# Mutating an antibody Fv against an Actinomycetes DNA-binding protein

The target was a DNA-binding protein from Actinomycetes, or possibly one domain of it.

Target sequence: MRTFPAAVPLVDAGRAFGLGRTKTHELARAGEFPVPLIKIGSSYRARRSDILDALGIVDAEPAATAS

Starting Fv, with heavy and light chains each numbered sequentially: VH: EVQLVESGPSLVKPSQTLSLTCSVTGDSITNGNWNWIRKFPGNKLEFMGYILDDGKTYYKPSLKSRISITRDTSKNQYFLQLNSVTAEDTATYYCARKNLDDEVYYNPFDYWGQGTSVTVSS VL: DIQMTQTTSSLSASLGDGITISCRASQDIIKNLNWYQQKPDGTVKLLIYYAKYLASGVPSRFSGSGSGTDYSLTISNLEQEDIATYFCQQSLSSSPTFGGGTKLEIK

Predicted structure:
Amino acid sequence: MRTFPAAVPLVDAGRAFGLGRTKTHELARAGEFPVPLIKIGSSYRARRSDILDALGIVDAEPAATAS
Amino acid sequence: EVQLVESGPSLVKPSQTLSLTCSVTGDSITNGNWNWIRKFPGNKLEFMGYILDDGKTYYKPSLKSRISITRDTSKNQYFLQLNSVTAEDTATYYCARKNLDDEVYYNPFDYWGQGTSVTVSS
Amino acid sequence: DIQMTQTTSSLSASLGDGITISCRASQDIIKNLNWYQQKPDGTVKLLIYYAKYLASGVPSRFSGSGSGTDYSLTISNLEQEDIATYFCQQSLSSSPTFGGGTKLEIK
């Protein structure tokens, strides 16, 4: 089971899609990030379920068993 | 409540420049992503371009040589200029915001203007 | 450009019925699919974003589904106010593109 929280911070969500910090923020600002972003305070996060779904990963088959 | 209202001429002659204004109330154009979209006869919608909160622009590649999107933050307005128009530019023009409510930030066009009809004809 | 196809240009249905509107993308858009409603007076409203999430204020009788290249909008318990044209739109690329629309009439 991955240790990602249910609401993954923006930069970590970008990393899951192979994006660096700069590109992640550029896409988010343009409304071009691959999954919806949830505002928590002054920061943005993505639902873990949306990230896994976009990558084609089923929740019952986590990507890695090592943390 | 966010409202967008398009204004400008309803008739433009071929080869001239089409200039439209989007007036925004209920939100600041220094937040978010502000767009121009047009609908041709026959219900074909086309994204044209946007201007971001910091003033950076993006244009659909096929329009890039003819399009300019600018803004006046003091009036909370942004503008479309489309150069060298032809009859193929006849359409209803919409301004639209990319965003959702305060709790979700994503890429749909969540608010649209009522649209303004523009005919390009001699 | 990613082409979006709505093969049904118009539908006619009765009040209280359910309908499904289809949308196909020319490539996998990874659920980056939004649905819009345009009323006869020309006003446009967001219904569904990211294939499945309801926009604020949209009745739950609207729902979206799909993945890959094939997506659907379902409207249950049709009401008179649902008379409109429905557009899908991909948001995967920097230049979003729209389907040709499906006009719904209620007899």

All structures and binding effects here were a prediction model's best guesses, not measurements.

## Mutant 1

With heavy L52I, heavy D53S and light Y50K in place, predicted binding fell. The mutations reshaped a hydrophobic side chain and removed an acid in CDR-H2, and traded a ring for a positive charge in CDR-L2. Neither antibody could be placed reliably on the target, so contacts offered no explanation. The starting design remained the running best.

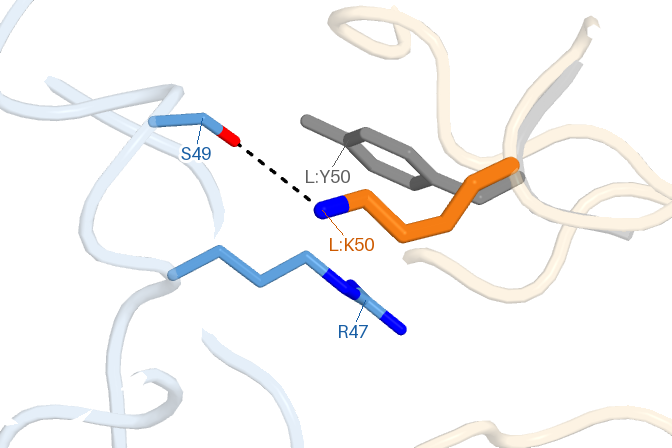
Light Y50K near target R47 and S49, with the old antibody laid onto the new pose (old side chain gray, new one orange, target residues blue). Throughout, dashed lines are the polar contacts of just the one model drawn; the text goes by what most predictions agree on, which may be fewer bonds.

## Mutant 2

Heavy L52Q, heavy E103T and light Y49L were together predicted to be affinity-reducing. They made CDR-H2 more polar, took an acid from CDR-H3 and removed a light framework ring. The binding mode was still too uncertain to suggest a cause, and all three were dropped.

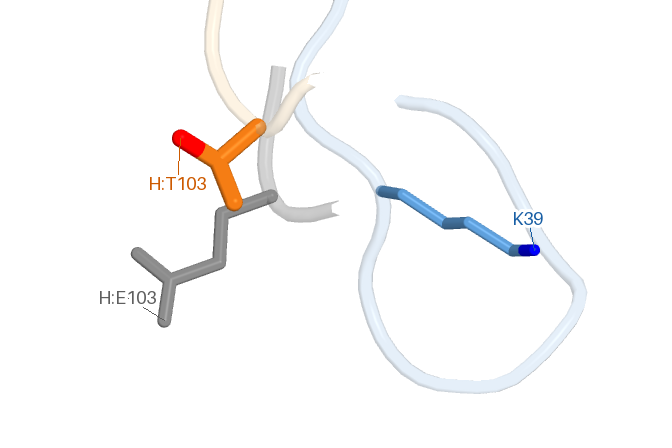
Heavy E103T beside target K39.

## Mutant 3

Per the model, heavy L100I, V104I and Y105I probably boosted affinity for the target. With these three isoleucines in CDR-H3, a credible pose emerged. Heavy I105 formed a main-chain hydrogen bond with target L37 and rested against target L37 and Y44. Heavy I100 only grazed target R29, A30 and G31, as heavy I104 did target P36 and L37.

Isoleucine favors an extended backbone, which may have helped the loop pair with the target's strand, though no single mutation could be credited. This mutant became the running best.

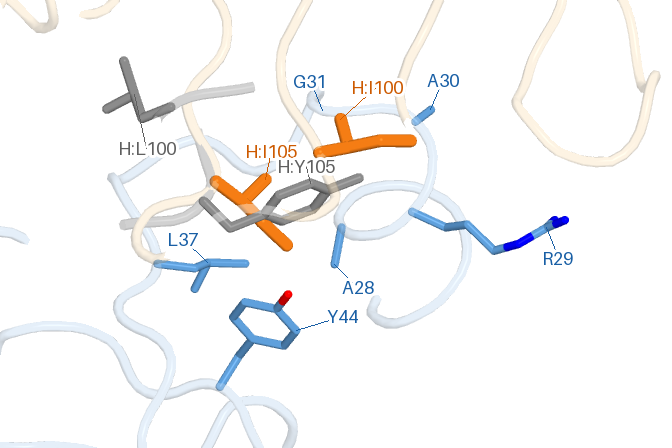
Heavy Y105I and L100I with target A28 to G31, L37 and Y44.

## Mutant 4

The computed outcome of heavy Y58R and P108K was a more stable complex. Neither position, in CDR-H2 and CDR-H3 respectively, touched the target consistently before or after. Elsewhere, heavy N107 settled against target E32, while hydrogen bonds from light N32 to the target P34 backbone and from light S94 to target E32 disappeared. These shifts did not clearly explain the gain. Both mutations were carried forward.

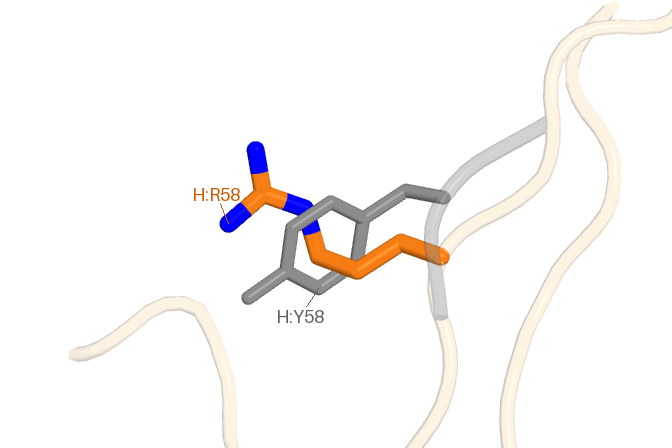
Heavy Y58R, with no target residue near enough to draw.

## Mutant 5

When it came to heavy I100V and light Y49R, modelled binding got much worse. In the running best, heavy I100 of CDR-H3 lay against target R29, and framework residue light Y49 against target P36. The mutant had no dependable pose. Shortening one side chain and putting a charge beside the nonpolar proline may have undermined that packing. Neither mutation was kept.

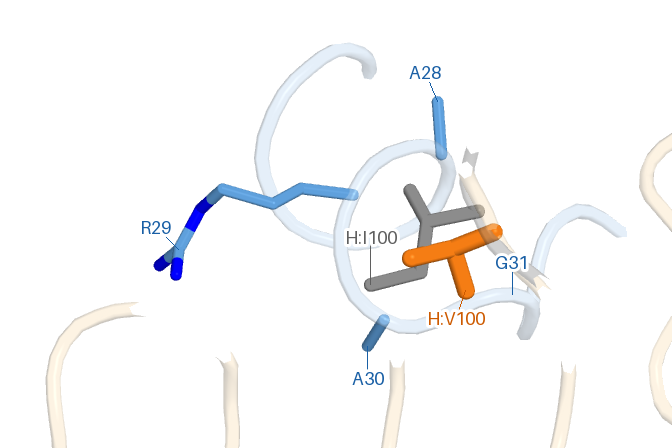
Heavy I100V near target A28, R29, A30 and G31.

## Mutant 6

With heavy I100L and N107V in CDR-H3, predicted binding fell sharply. The restored leucine lacked isoleucine's contact with target R29. Heavy V107 kept the main-chain hydrogen bond to target G31 and lay against target G31 and E32. Isoleucine's particular shape may have mattered at heavy position 100, although both replacements came with a second mutation. The running best stood.

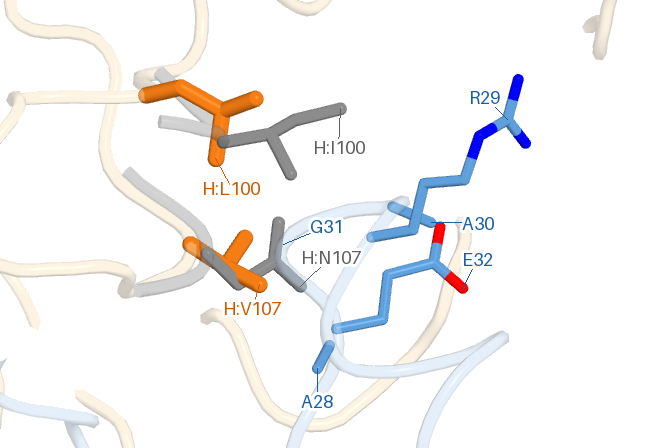
Heavy N107V and I100L alongside target A28 to E32.

## Mutant 7

The prediction for heavy I104V and I105D, both in CDR-H3, was strongly affinity-reducing. Heavy V104 still met target I38. Heavy D105 preserved the backbone bond to target L37 but lost the packing against target Y44, plausibly because a small acid is a poor partner for an aromatic ring.

The salt bridge from heavy K98 to target E32 also went, as did contacts from heavy D102 to target Y44 and heavy Y106 to target V35. New hydrogen bonds from heavy I100 and N107 apparently could not compensate, and the mutant was discarded.

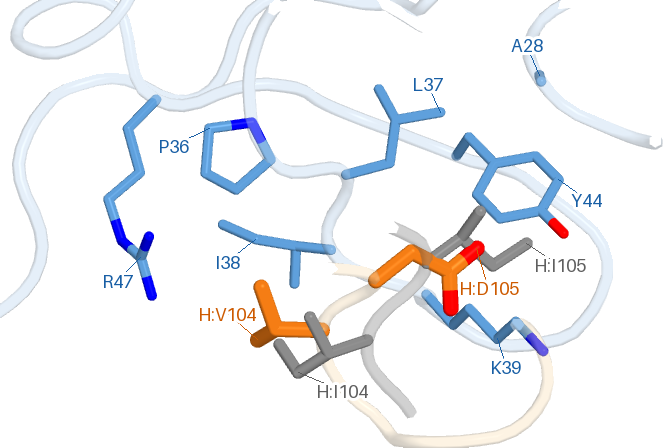
Heavy I105D and I104V among target residues including L37, I38, K39 and Y44.

## Mutant 8

Per the model, heavy Y50K and I104P with light K52S and S94L probably lowered affinity a great deal. In CDR-H2, heavy Y50 had both packed against and hydrogen-bonded to target E32; lysine offered a salt bridge instead. Proline in CDR-H3 only skimmed target I38 and its neighbors, and may have distorted the loop.

In CDR-L2, light S52 gave up faint contacts with target D50 and D53, while light L94 in CDR-L3 pressed closer to target E32. Heavy L52, D54 and D102 lost contacts with target A30, R29 and Y44, respectively. The cause could not be narrowed to one mutation, and none was kept.

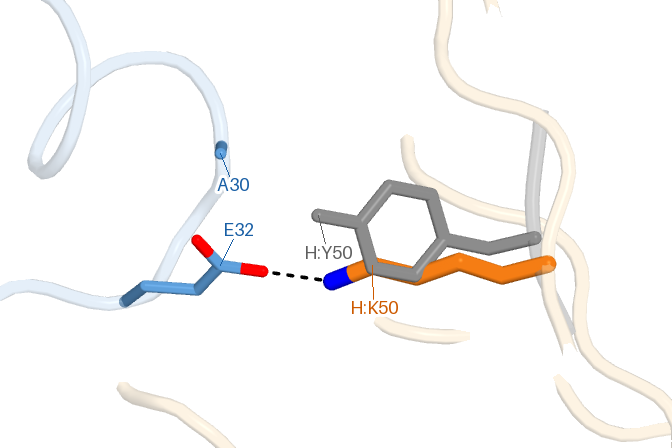
Heavy Y50K with target A30 and E32.

## Mutant 9

The modelled outcome of heavy K98A, heavy I104T and light Y50W was a greatly destabilized complex. In CDR-H3, heavy K98 had formed a salt bridge with target E32, and heavy I104 had leaned on target I38. Light Y50 in CDR-L2 had covered target V35, P36 and D50, hydrogen-bonding to the D50 backbone. The mutant could not be placed with confidence, so lost charge, added polarity and a bulkier ring were only candidate causes. The running best was unchanged.

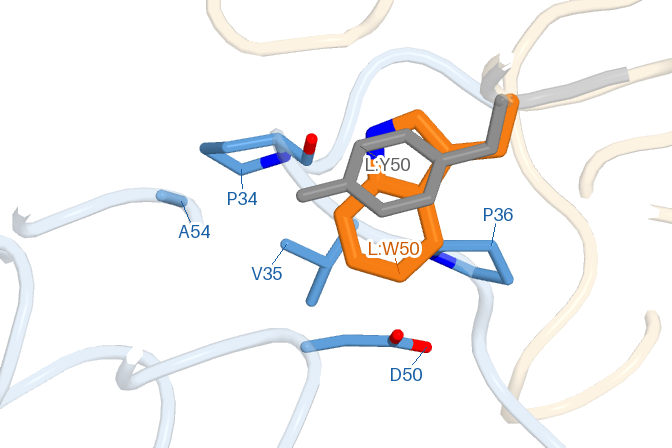
Light Y50W laid onto the earlier design's pose, near target P34, V35, P36, D50 and A54.

## Mutant 10

As for heavy N33W and E103D, expected binding got far worse. In CDR-H1, heavy N33 had hydrogen-bonded to the backbone of target A30; tryptophan bonded to that of target R29 and spread across R29 to G31. Heavy D103 in CDR-H3 retained the main-chain bond to target K39.

Heavy N107, light N32 and light L92 gained contacts, but target E32 lost its packing with heavy Y50 and its salt bridge with heavy K98, and target Y44 its bond with heavy D102. The large indole may have displaced its neighbors. Both mutations were dropped.

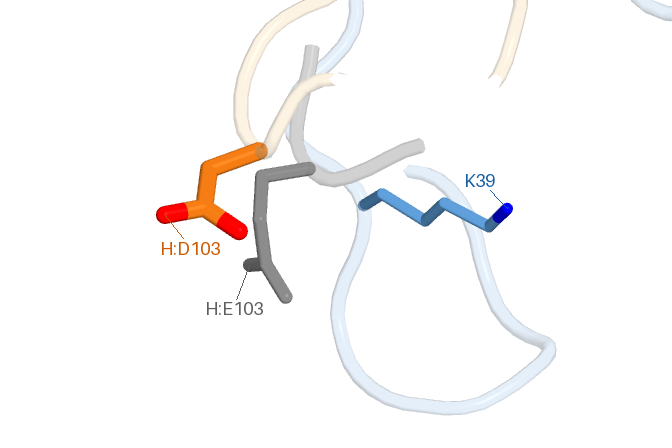
Heavy E103D next to target K39.

## Mutant 11

With heavy D53S and E103D in place, predicted binding stayed about level. Serine gave up a CDR-H2 salt bridge to target R29, and heavy D54 stopped packing against that arginine. Heavy D103 again kept the bond to target K39, which needed only backbone atoms. This pointed toward heavy N33W as the trouble in the previous mutant, without proving it. The running best was retained.

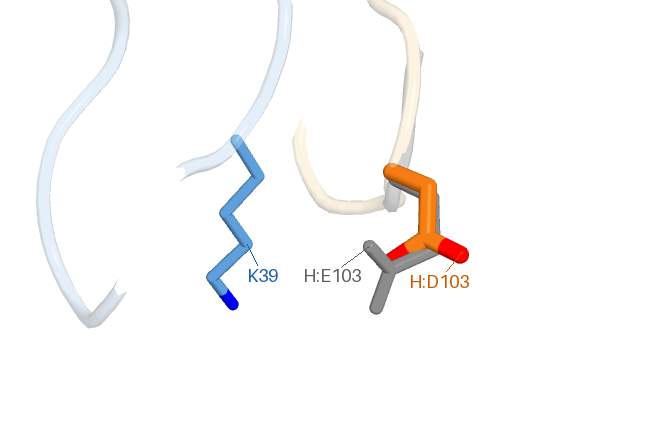
Heavy E103D and target K39, with the old antibody laid onto the new pose.

## Mutant 12

Heavy I29V and light I30L were jointly computed to be affinity-enhancing. Heavy position 29, in CDR-H1, had no lasting target contact in either form. In CDR-L1, leucine sat against target A54 as isoleucine had, and nearby light N32 regained its hydrogen bond to the target P34 backbone. A subtle adjustment of the loops may have been responsible. This mutant became the running best.

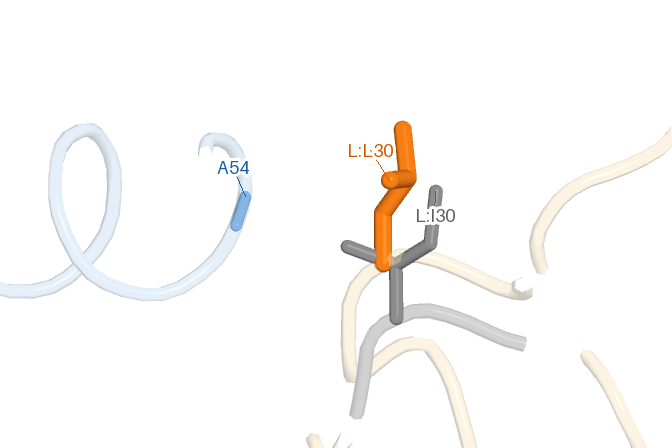
Light I30L beside target A54.

## Mutant 13

Per the model, heavy N33L, heavy D54Q and light Y53H probably did little to alter affinity. Heavy L33 in CDR-H1 replaced a hydrogen bond to target A30 with packing. Heavy Q54 in CDR-H2 lost its hold on target R29, salt bridge included. Light H53 in CDR-L2 lost tyrosine's contacts with target P36, R47 and D50.

The salt bridges of heavy D53 and K98 also vanished. New contacts may have offset these losses: heavy K98 bonded to the target A30 backbone, and heavy D101 and I105 engaged target K39. The mutations were not carried forward.

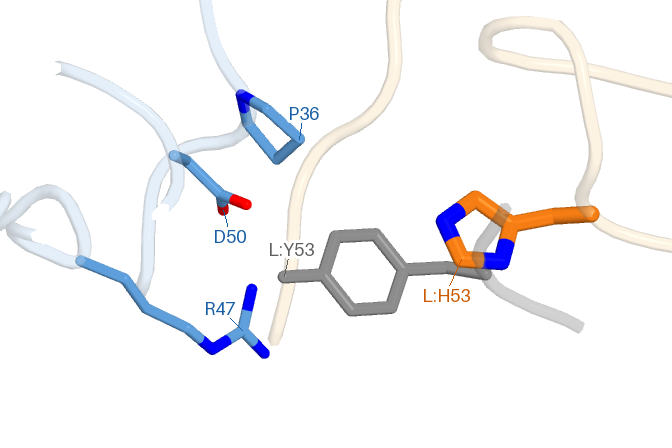
Light Y53H with target P36, R47 and D50.

## Mutant 14

The predicted outcome of heavy Y50F and E103S was a less stable complex. Lacking the hydroxyl, heavy F50 in CDR-H2 could not hydrogen-bond to target E32 and only brushed it. Heavy S103 in CDR-H3 kept the backbone bond to target K39, while light N32 lost its bond to target P34. The missing hydroxyl seemed the likelier cause, though it was not tested alone. The running best held.

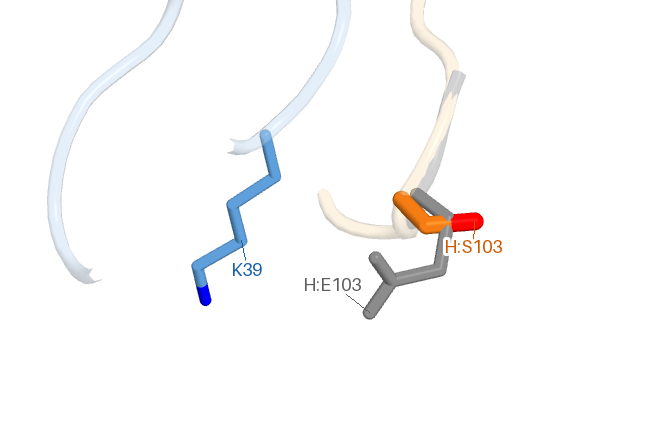
Heavy E103S near target K39.

## Mutant 15

When it came to heavy K56D and D101S with light I29V and S91A, modelled binding got better. Heavy S101 in CDR-H3 lightly touched target Y44, where aspartate had made no regular contact. The other three positions, in CDR-H2, CDR-L1 and CDR-L3, had no persistent contact before or after. Heavy K98 added packing against target G31, but contacts explained little of the gain. All four mutations were kept.

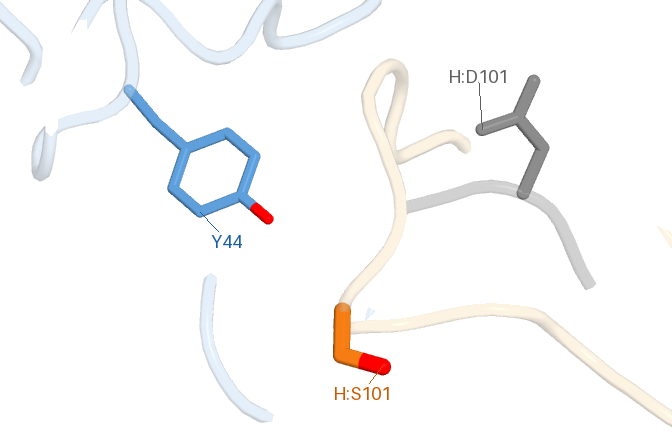
Heavy D101S and target Y44, with the old antibody laid onto the new pose.

## The overall best

Mutant 15 was the overall best, predicted to bind far better than the start and in a confident pose. It carried heavy I29V, K56D, Y58R, L100I, D101S, V104I, Y105I and P108K, plus light I29V, I30L and S91A.

Final sequence: VH: EVQLVESGPSLVKPSQTLSLTCSVTGDSVTNGNWNWIRKFPGNKLEFMGYILDDGDTRYKPSLKSRISITRDTSKNQYFLQLNSVTAEDTATYYCARKNISDEIIYNKFDYWGQGTSVTVSS VL: DIQMTQTTSSLSASLGDGITISCRASQDVLKNLNWYQQKPDGTVKLLIYYAKYLASGVPSRFSGSGSGTDYSLTISNLEQEDIATYFCQQALSSSPTFGGGTKLEIK

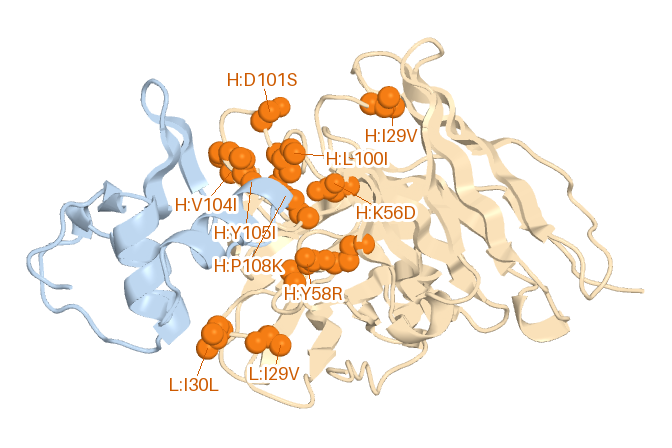
The final complex, with the target pale blue, the antibody pale orange and side chains that differ from the start as orange spheres.

## What the predictions favored

Along the target's strand, the predictions favored a CDR-H3 that paired through its backbone, heavy E103 with target K39 and heavy I105 with target L37. They preferred isoleucine at heavy 100, 104 and 105, the last packing against target Y44.

Around target E32, the best design offered a hydroxyl-bearing ring at heavy Y50 and positive charges at heavy K98 and R58. In the final pose, that arginine bridged to both target E26 and E32. Heavy D53 and D54 paired with target R29, although their salt bridges, like that of heavy K98, could be lost without net cost when other contacts formed.

The light chain supplied aromatic cover, with Y49, Y50 and Y53 around target P36, though a mutant lacking light Y53 held level. Light N32 hydrogen-bonded to target P34, light L30 met target A54, and light K31 and K52 matched the charge of target D53.

The predictions argued against tryptophan at heavy 33, an acid at heavy 105, and replacing heavy Y50, I100 or I104 or light Y49 or Y50. Because every mutant combined mutations, each of these warnings remained an inference.